Researcher: The target is an endonuclease/exonuclease/phosphatase domain-containing protein from Bacillota.

Target sequence: MSINMNDFGGKNEHLMSHRYFNNRDRKYRIDWKYWAKQVKKDETWDNLKEYILDKQPDLLVIEEMLISCYESIDFIGELEEMGYSYIEECLPERGNYSLTMMFLRDGNPKYIPSPGKYRENRSVVCKEDDLLICGSHFPCESDEIFLNHMENFVVDNLNDDFLLVGDLNANDQTRENKKMINRLLDKGAVDLWMMFGNDENTPTEAQYQGRLDYAIASPSLAKKVKNIEIDPFLMNAGVTDHAAIIVDINE

Starting minibinder: SEELKELLKDAKEFKAFILKLMEKLNEQVEKWGAERKHVQVVKRILDAMYKEMLEDVEEEIKELEEKL

This is the structural model for those sequences.
Amino acid sequence: MSINMNDFGGKNEHLMSHRYFNNRDRKYRIDWKYWAKQVKKDETWDNLKEYILDKQPDLLVIEEMLISCYESIDFIGELEEMGYSYIEECLPERGNYSLTMMFLRDGNPKYIPSPGKYRENRSVVCKEDDLLICGSHFPCESDEIFLNHMENFVVDNLNDDFLLVGDLNANDQTRENKKMINRLLDKGAVDLWMMFGNDENTPTEAQYQGRLDYAIASPSLAKKVKNIEIDPFLMNAGVTDHAAIIVDINE
Amino acid sequence: SEELKELLKDAKEFKAFILKLMEKLNEQVEKWGAERKHVQVVKRILDAMYKEMLEDVEEEIKELEEKL
């Protein structure tokens, strides 16, 4: 399961970036007071936790995980009590407050460095048995370095069981992120949502109403996929502005 | 000017907010167990972030006070 939690800001756009707090101007000053009133860390966590308990995913990817939740919530400890181990080596050395995190239930994942070791807060890679999984939150701006590393990484793994899942920020054909995804498909990668005959424009995000969240598989893994779901439950409840992506793999 | 005084007031309020976040983090770390590895890692990340925020706002306060 993959879900973007919008830095625990619910449906609010641009709610929290500590980058904005660290870049001093009047706009960011106003934003910190607005942020302090809008973030409901405990309520957001309780709703996410209940959702995880209901869905029972074997593997969980969370994009835009708000690390400052540790001011009130031991979310890693609570997930460990639920049987989910996180990949510790993927935690950044610097104070990035917004992370992509990956958790595995009852597994022992092998850590793999993120593509190119570039913008390491955005992607988590692990190997569980013969399955290589990349959970990722693509930059919304055009980052050619990020996209080149990611494209090369995916292409290098298309001959094995491989999954790329997350918020790829790819809702428009004019975006460089979408163009890169289309190149991957031309090279044999499989868009799992489209493989099941679904609508390419099915929304995964509330405000832009486009498909931003993807599951891209190697051909060998795609043959093992039973089902894919876009579940808007938390988005409709206002807990986040993204839908969850749930992929069911045989075995 | 009144605009500079408003900016200085906002900067001091933001500094107080950062210090409150740092205090809350220390309380939660002690509650969850400061010896636990993931708690130590998360504390390191957040301490670095709050320190950067605090240094930036203190520099701005100094600059605004010099203009007043």

All structures and binding effects here are computed, not measured.

I only have budget for variants predicted to improve binding. Does L7E/K20E qualify?

Modeller: It doesn't; predicted binding is about flat. Both substitutions put glutamate in the binder's first helix. Neither design docks convincingly, so there are no contacts to interpret. The starting design remains the template.

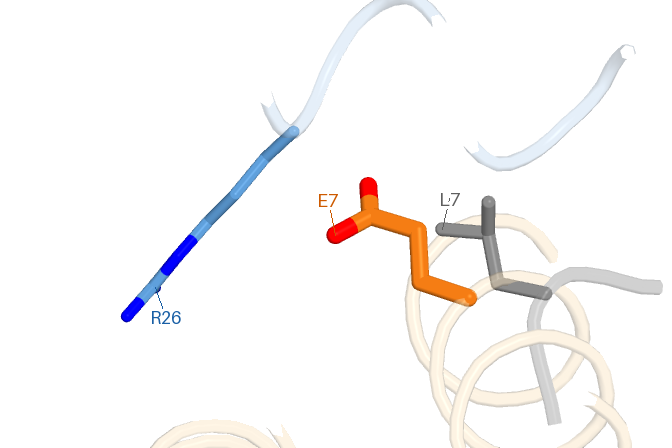
Binder L7E near target R26, with the old side chain gray, the new one orange and target residues blue. Throughout, dashed lines are the polar contacts of just the one model drawn; a bond that most other predictions lack is treated as absent in the text.

Researcher: Might A48P/Y50L make this a weaker binder?

Modeller: Not weaker; predicted to be far stronger, in fact. A credible complex appears, and this becomes the template. Yet neither residue, both in helix 2, keeps steady contact with the target. Proline can bend a helix and leucine is smaller than tyrosine, so the binder's shape may change, but the contacts don't say which substitution matters.

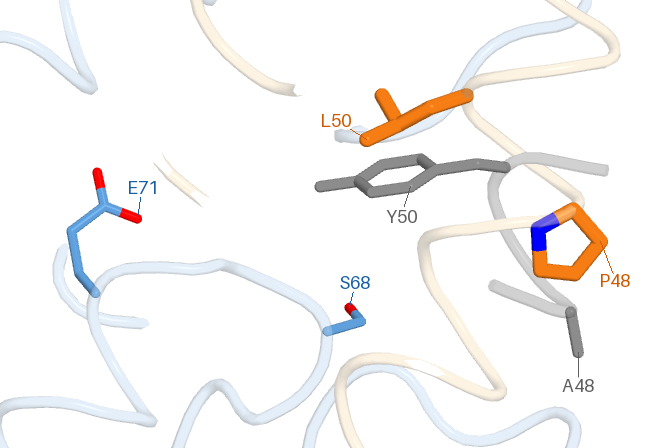
Binder A48P/Y50L with target S68 and E71.

Researcher: Does L25A reduce affinity?

Modeller: Yes, predicted affinity decreases. Alanine in helix 1 still touches target Y70, but offers the ring less hydrophobic surface. Binder L46, D47 and L50 pick up contacts with Y70, while binder K24 leaves it and binder E13 and F17 leave target W32. Leucine's bulk probably helps seat the helix, and we keep it.

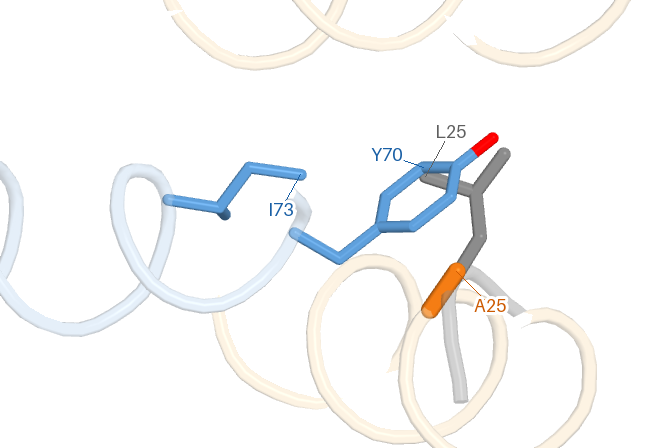
Binder L25A with target Y70 and I73.

Researcher: True or false: D56Y/L64G weakens binding.

Modeller: False; predicted binding barely shifts. In helix 2, aspartate 56 grazes target R24, and tyrosine only brushes R24, K27 and R29. Position 64 makes no lasting contact either way. The pose moves: binder Q28 gains hydrogen bonds to target Y70 and D74, while binder K31 loses its salt bridge to D74. Gains and losses may cancel. The template stays.

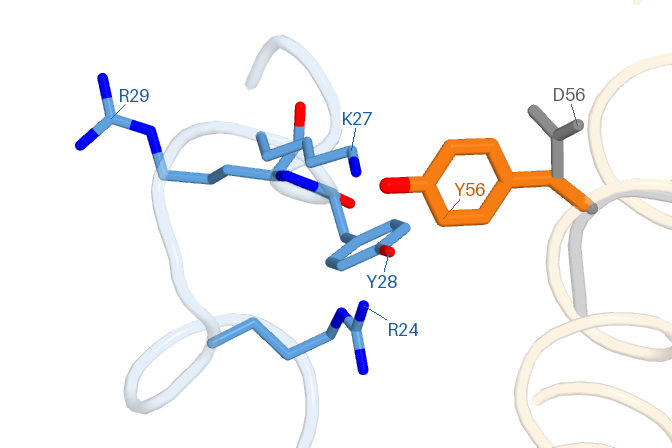
Binder D56Y with target R24, K27, Y28 and R29, the old binder overlaid on the new pose.

Researcher: Assess whether W32I damages binding.

Modeller: It does; modelled binding suffers severely, and no reliable pose remains. This helix 1 tryptophan lies against target I73, D74, G77, E78 and E81 and hydrogen-bonds to D74. Target glycine presumably leaves room for a broad ring. Isoleucine supplies neither that surface nor a hydrogen-bond donor, so tryptophan stays.

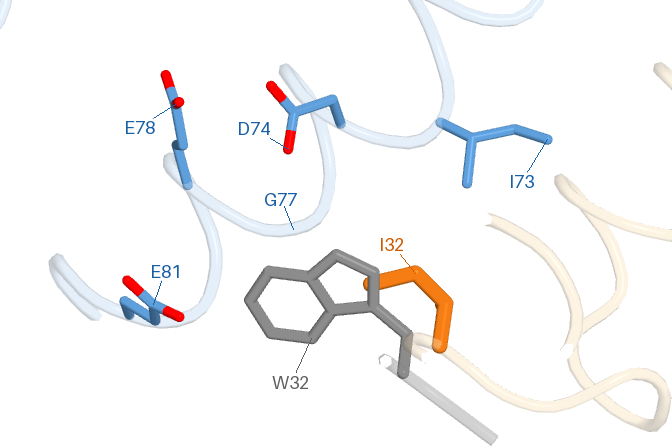
Binder W32I with target I73, D74, G77, E78 and E81.

Researcher: How would you characterise the impact of K20E/M49E on the bound state?

Modeller: It is predicted to be stabilised, making this the new template. Neither original residue had a steady contact. Now binder E20 forms a salt bridge with target K40, while binder E49 skims target Y20. Binder L21, H38 and M53 also gain contacts. Replacing a positive charge near a lysine plausibly helps, though I can't separate the substitutions.

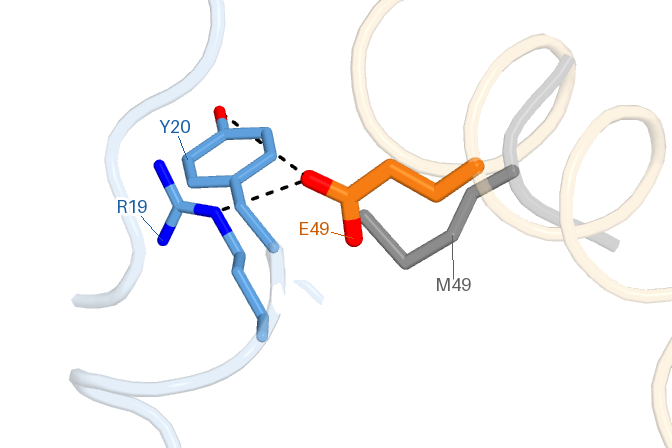
Binder M49E with target R19 and Y20.

Researcher: Does K31H/L46S earn a place in my budget?

Modeller: It doesn't; predicted binding drops sharply, and the docking becomes uncertain. Binder K31 paired with target D74, and binder L46 rested on target S68 and C69. Histidine is shorter and mostly neutral, and serine is small and polar. Either change could be responsible, and neither is kept.

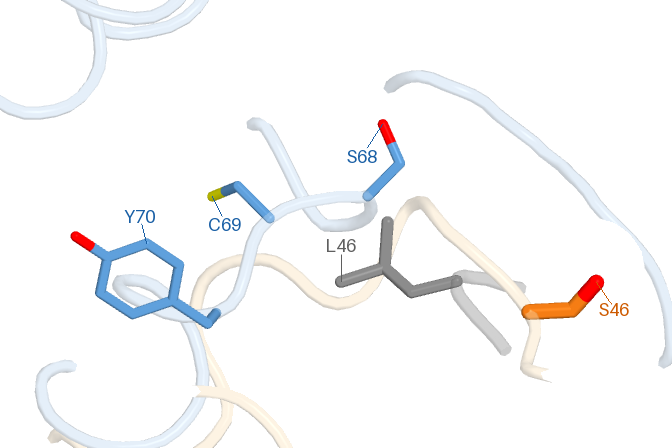
Binder L46S with target S68, C69 and Y70, the variant overlaid on the earlier pose.

Researcher: I was wondering whether A11R/W32L makes a weaker binder.

Modeller: Yes, a much weaker one in the prediction, with no dependable pose. Binder A11 sat just within reach of target R29, where arginine could bring repulsion. Leucine, like isoleucine, lacks tryptophan's ring and its hydrogen bond to target D74. Given W32I, I suspect position 32 most. The template stands.

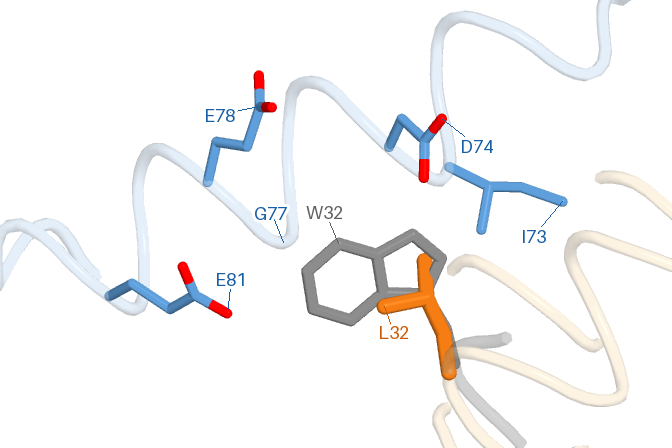
Binder W32L with target I73, D74, G77, E78 and E81.

Researcher: Does R36D/L46M reduce affinity?

Modeller: Yes, computed affinity falls. Binder R36, in the loop between the helices, formed a salt bridge with target E80; aspartate puts like charges together. Methionine 46 preserves the packing on target S68 and C69, so the charge reversal is the likelier cause. Salt bridges are also traded elsewhere. We keep the template.

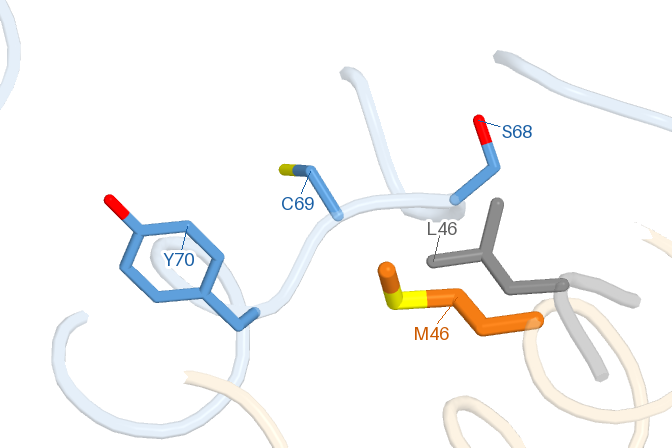
Binder L46M with target S68, C69 and Y70.

Researcher: True or false: E59F/E60P weakens binding.

Modeller: False; modelled binding hardly changes. Late in helix 2, position 59 goes from no steady contact to a glancing one with target R26. Position 60 trades a salt bridge with target R29 for packing on target Y28. The pose shifts, and binder F17 moves from target W32 to W35. It looks like an even exchange, and isn't carried forward.

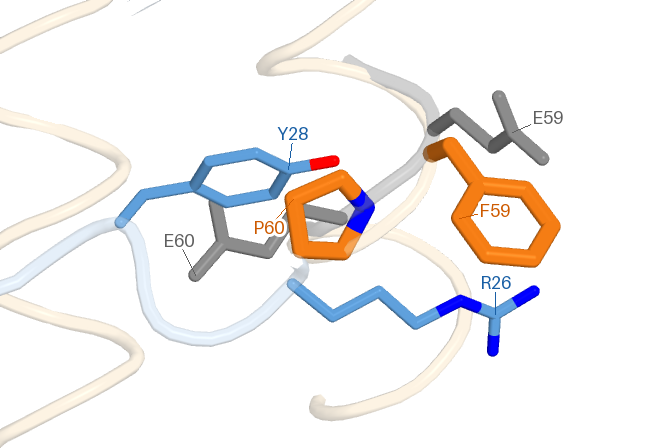
Binder E59F/E60P with target R26 and Y28, the old binder overlaid on the new pose.

Researcher: Assess whether E49Y damages binding.

Modeller: It doesn't; predicted binding improves. Glutamate only skimmed target Y20. Tyrosine packs along the target loop at Y20, F21 and N22 and hydrogen-bonds to the Y20 backbone, so a ring with a polar tip seems to suit this spot. Binder D10 and E13 also engage target W32, as binder L21 and M53 leave it. This becomes the template.

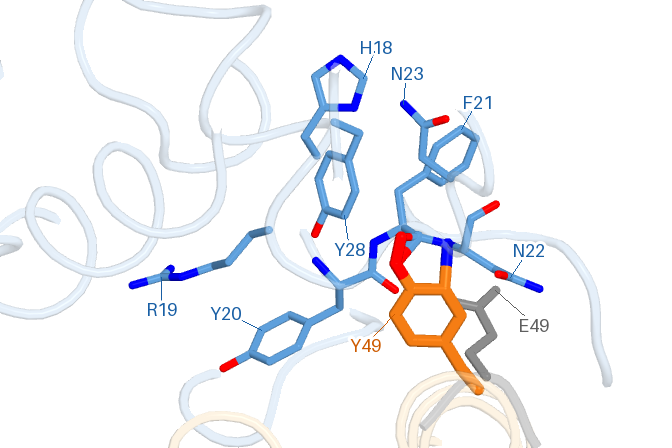
Binder E49Y with target residues H18 through N23 and Y28.

Researcher: What does Q28M/E52T do to the bound state?

Modeller: It is heavily destabilised in the model, leaving no trustworthy pose. Binder Q28 packed on target Y70, I73 and D74 and hydrogen-bonded to the D74 backbone, which methionine's side chain cannot reproduce. Binder E52 formed a salt bridge with target R24, while threonine is short and uncharged. Both losses could matter. The template is unchanged.

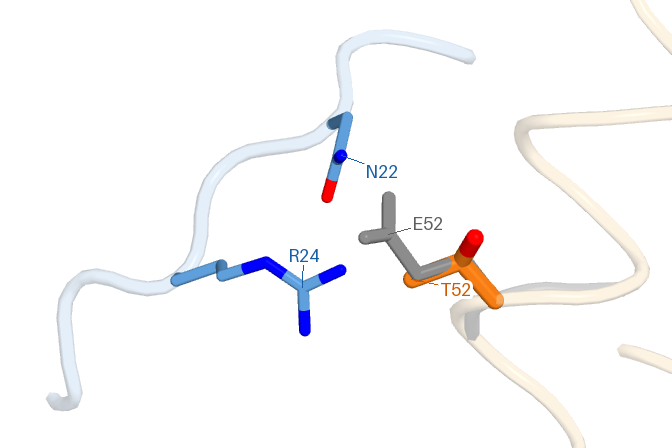
Binder E52T with target N22 and R24, the variant overlaid on the earlier pose.

Researcher: Does A11S/K24E qualify for the budget?

Modeller: It doesn't; predicted binding goes down. Serine 11 grazes target R29 as alanine did, and glutamate 24 lies on target Y70 as lysine did. Binder R36 loses its salt bridge to target E81, although helix 2 gains contacts. Negative charge may fit poorly near this acidic region, but the contacts give no clear explanation. Neither substitution stays.

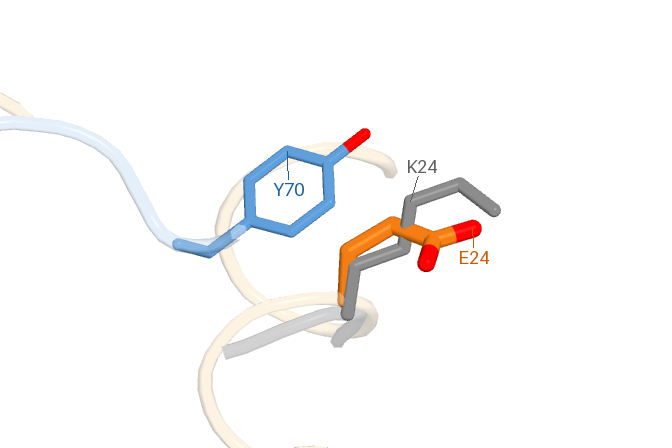
Binder K24E with target Y70.

Researcher: Could you tell me whether R44Y/E52T makes a weaker binder?

Modeller: Yes, it is predicted to be far weaker, and no longer docks convincingly. Binder R44 in helix 2 hydrogen-bonded to the backbone of target E93, and threonine 52 again cannot form the salt bridge to target R24. E52T has now appeared in two steep declines, though never alone. We retain the template.

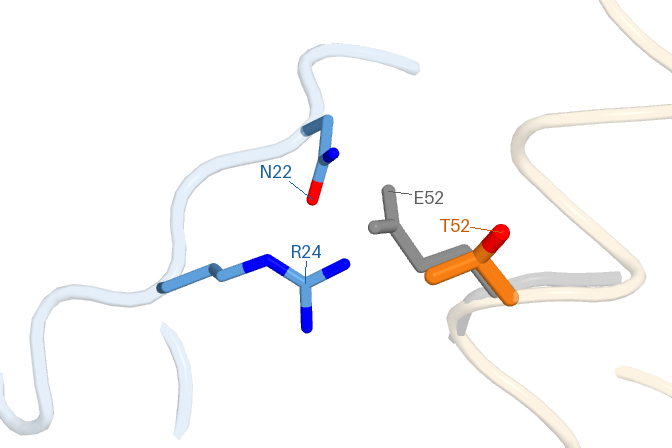
Binder E52T with target N22 and R24, the variant superimposed on the earlier pose.

Researcher: Does R36N/E52Y reduce affinity?

Modeller: Yes, expected affinity falls steeply, although a pose survives. Binder R36 bridged to target E80 and E81, whereas asparagine scarcely reaches E80. Tyrosine 52 loses hold of target R24, and binder D10 and E13 leave target W32. Losing charge pairs at two separate sites probably outweighs the new packing on target I67. The template holds.

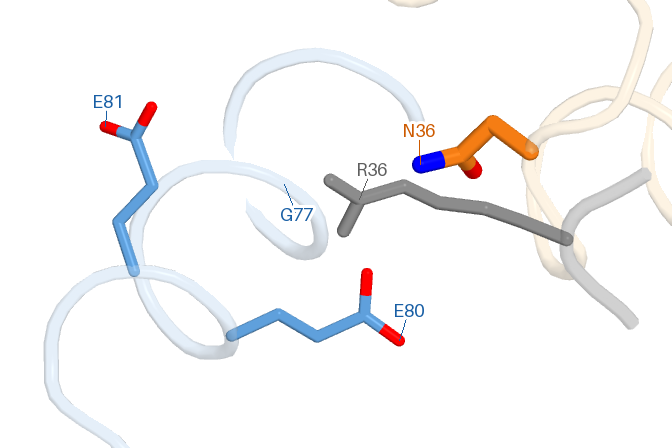
Binder R36N with target G77, E80 and E81.

Researcher: Which design is best overall?

Modeller: The E49Y template, which is K20E/A48P/M49Y/Y50L relative to the start. It has a confidently modelled interface and far better predicted binding.

Its sequence: SEELKELLKDAKEFKAFILELMEKLNEQVEKWGAERKHVQVVKRILDPYLKEMLEDVEEEIKELEEKL

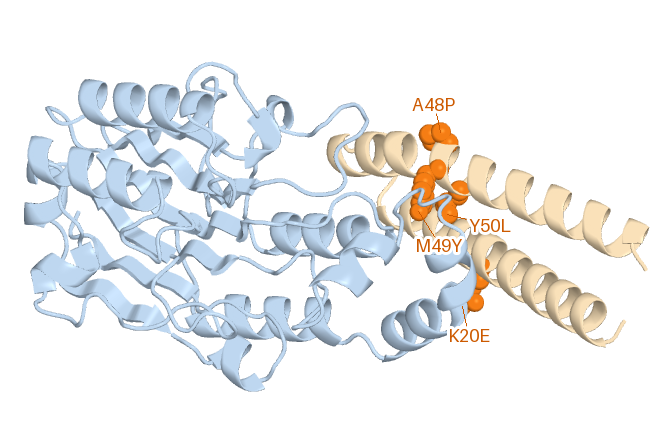
The final complex, with the target pale blue, the binder pale orange and side chains differing from the start as orange spheres.

Researcher: What does this target want from a binder?

Modeller: The predictions favor tryptophan at binder 32 against the target helix around D74 and G77, leucine at 25 on target Y70, and tyrosine at 49 along target Y20 to N22. Single substitutions support those three choices. The model also places binder F14 and F17 on target W32, and binder V41, V42 and L46 on target loops, suggesting hydrophobic side chains there.

Paired substitutions give less certain support for the polar contacts: binder K31 and R36 facing target D74, E80 and E81, binder E52 facing target R24, and binder Q28 and R44 hydrogen-bonding to the target backbone. Keep binder P48 and L50 together, since the pose emerged with them despite their lack of steady contact.

The predictions argue against aliphatic replacements at binder 32, shrinking 25, and removing or reversing the charges at 36 and 52.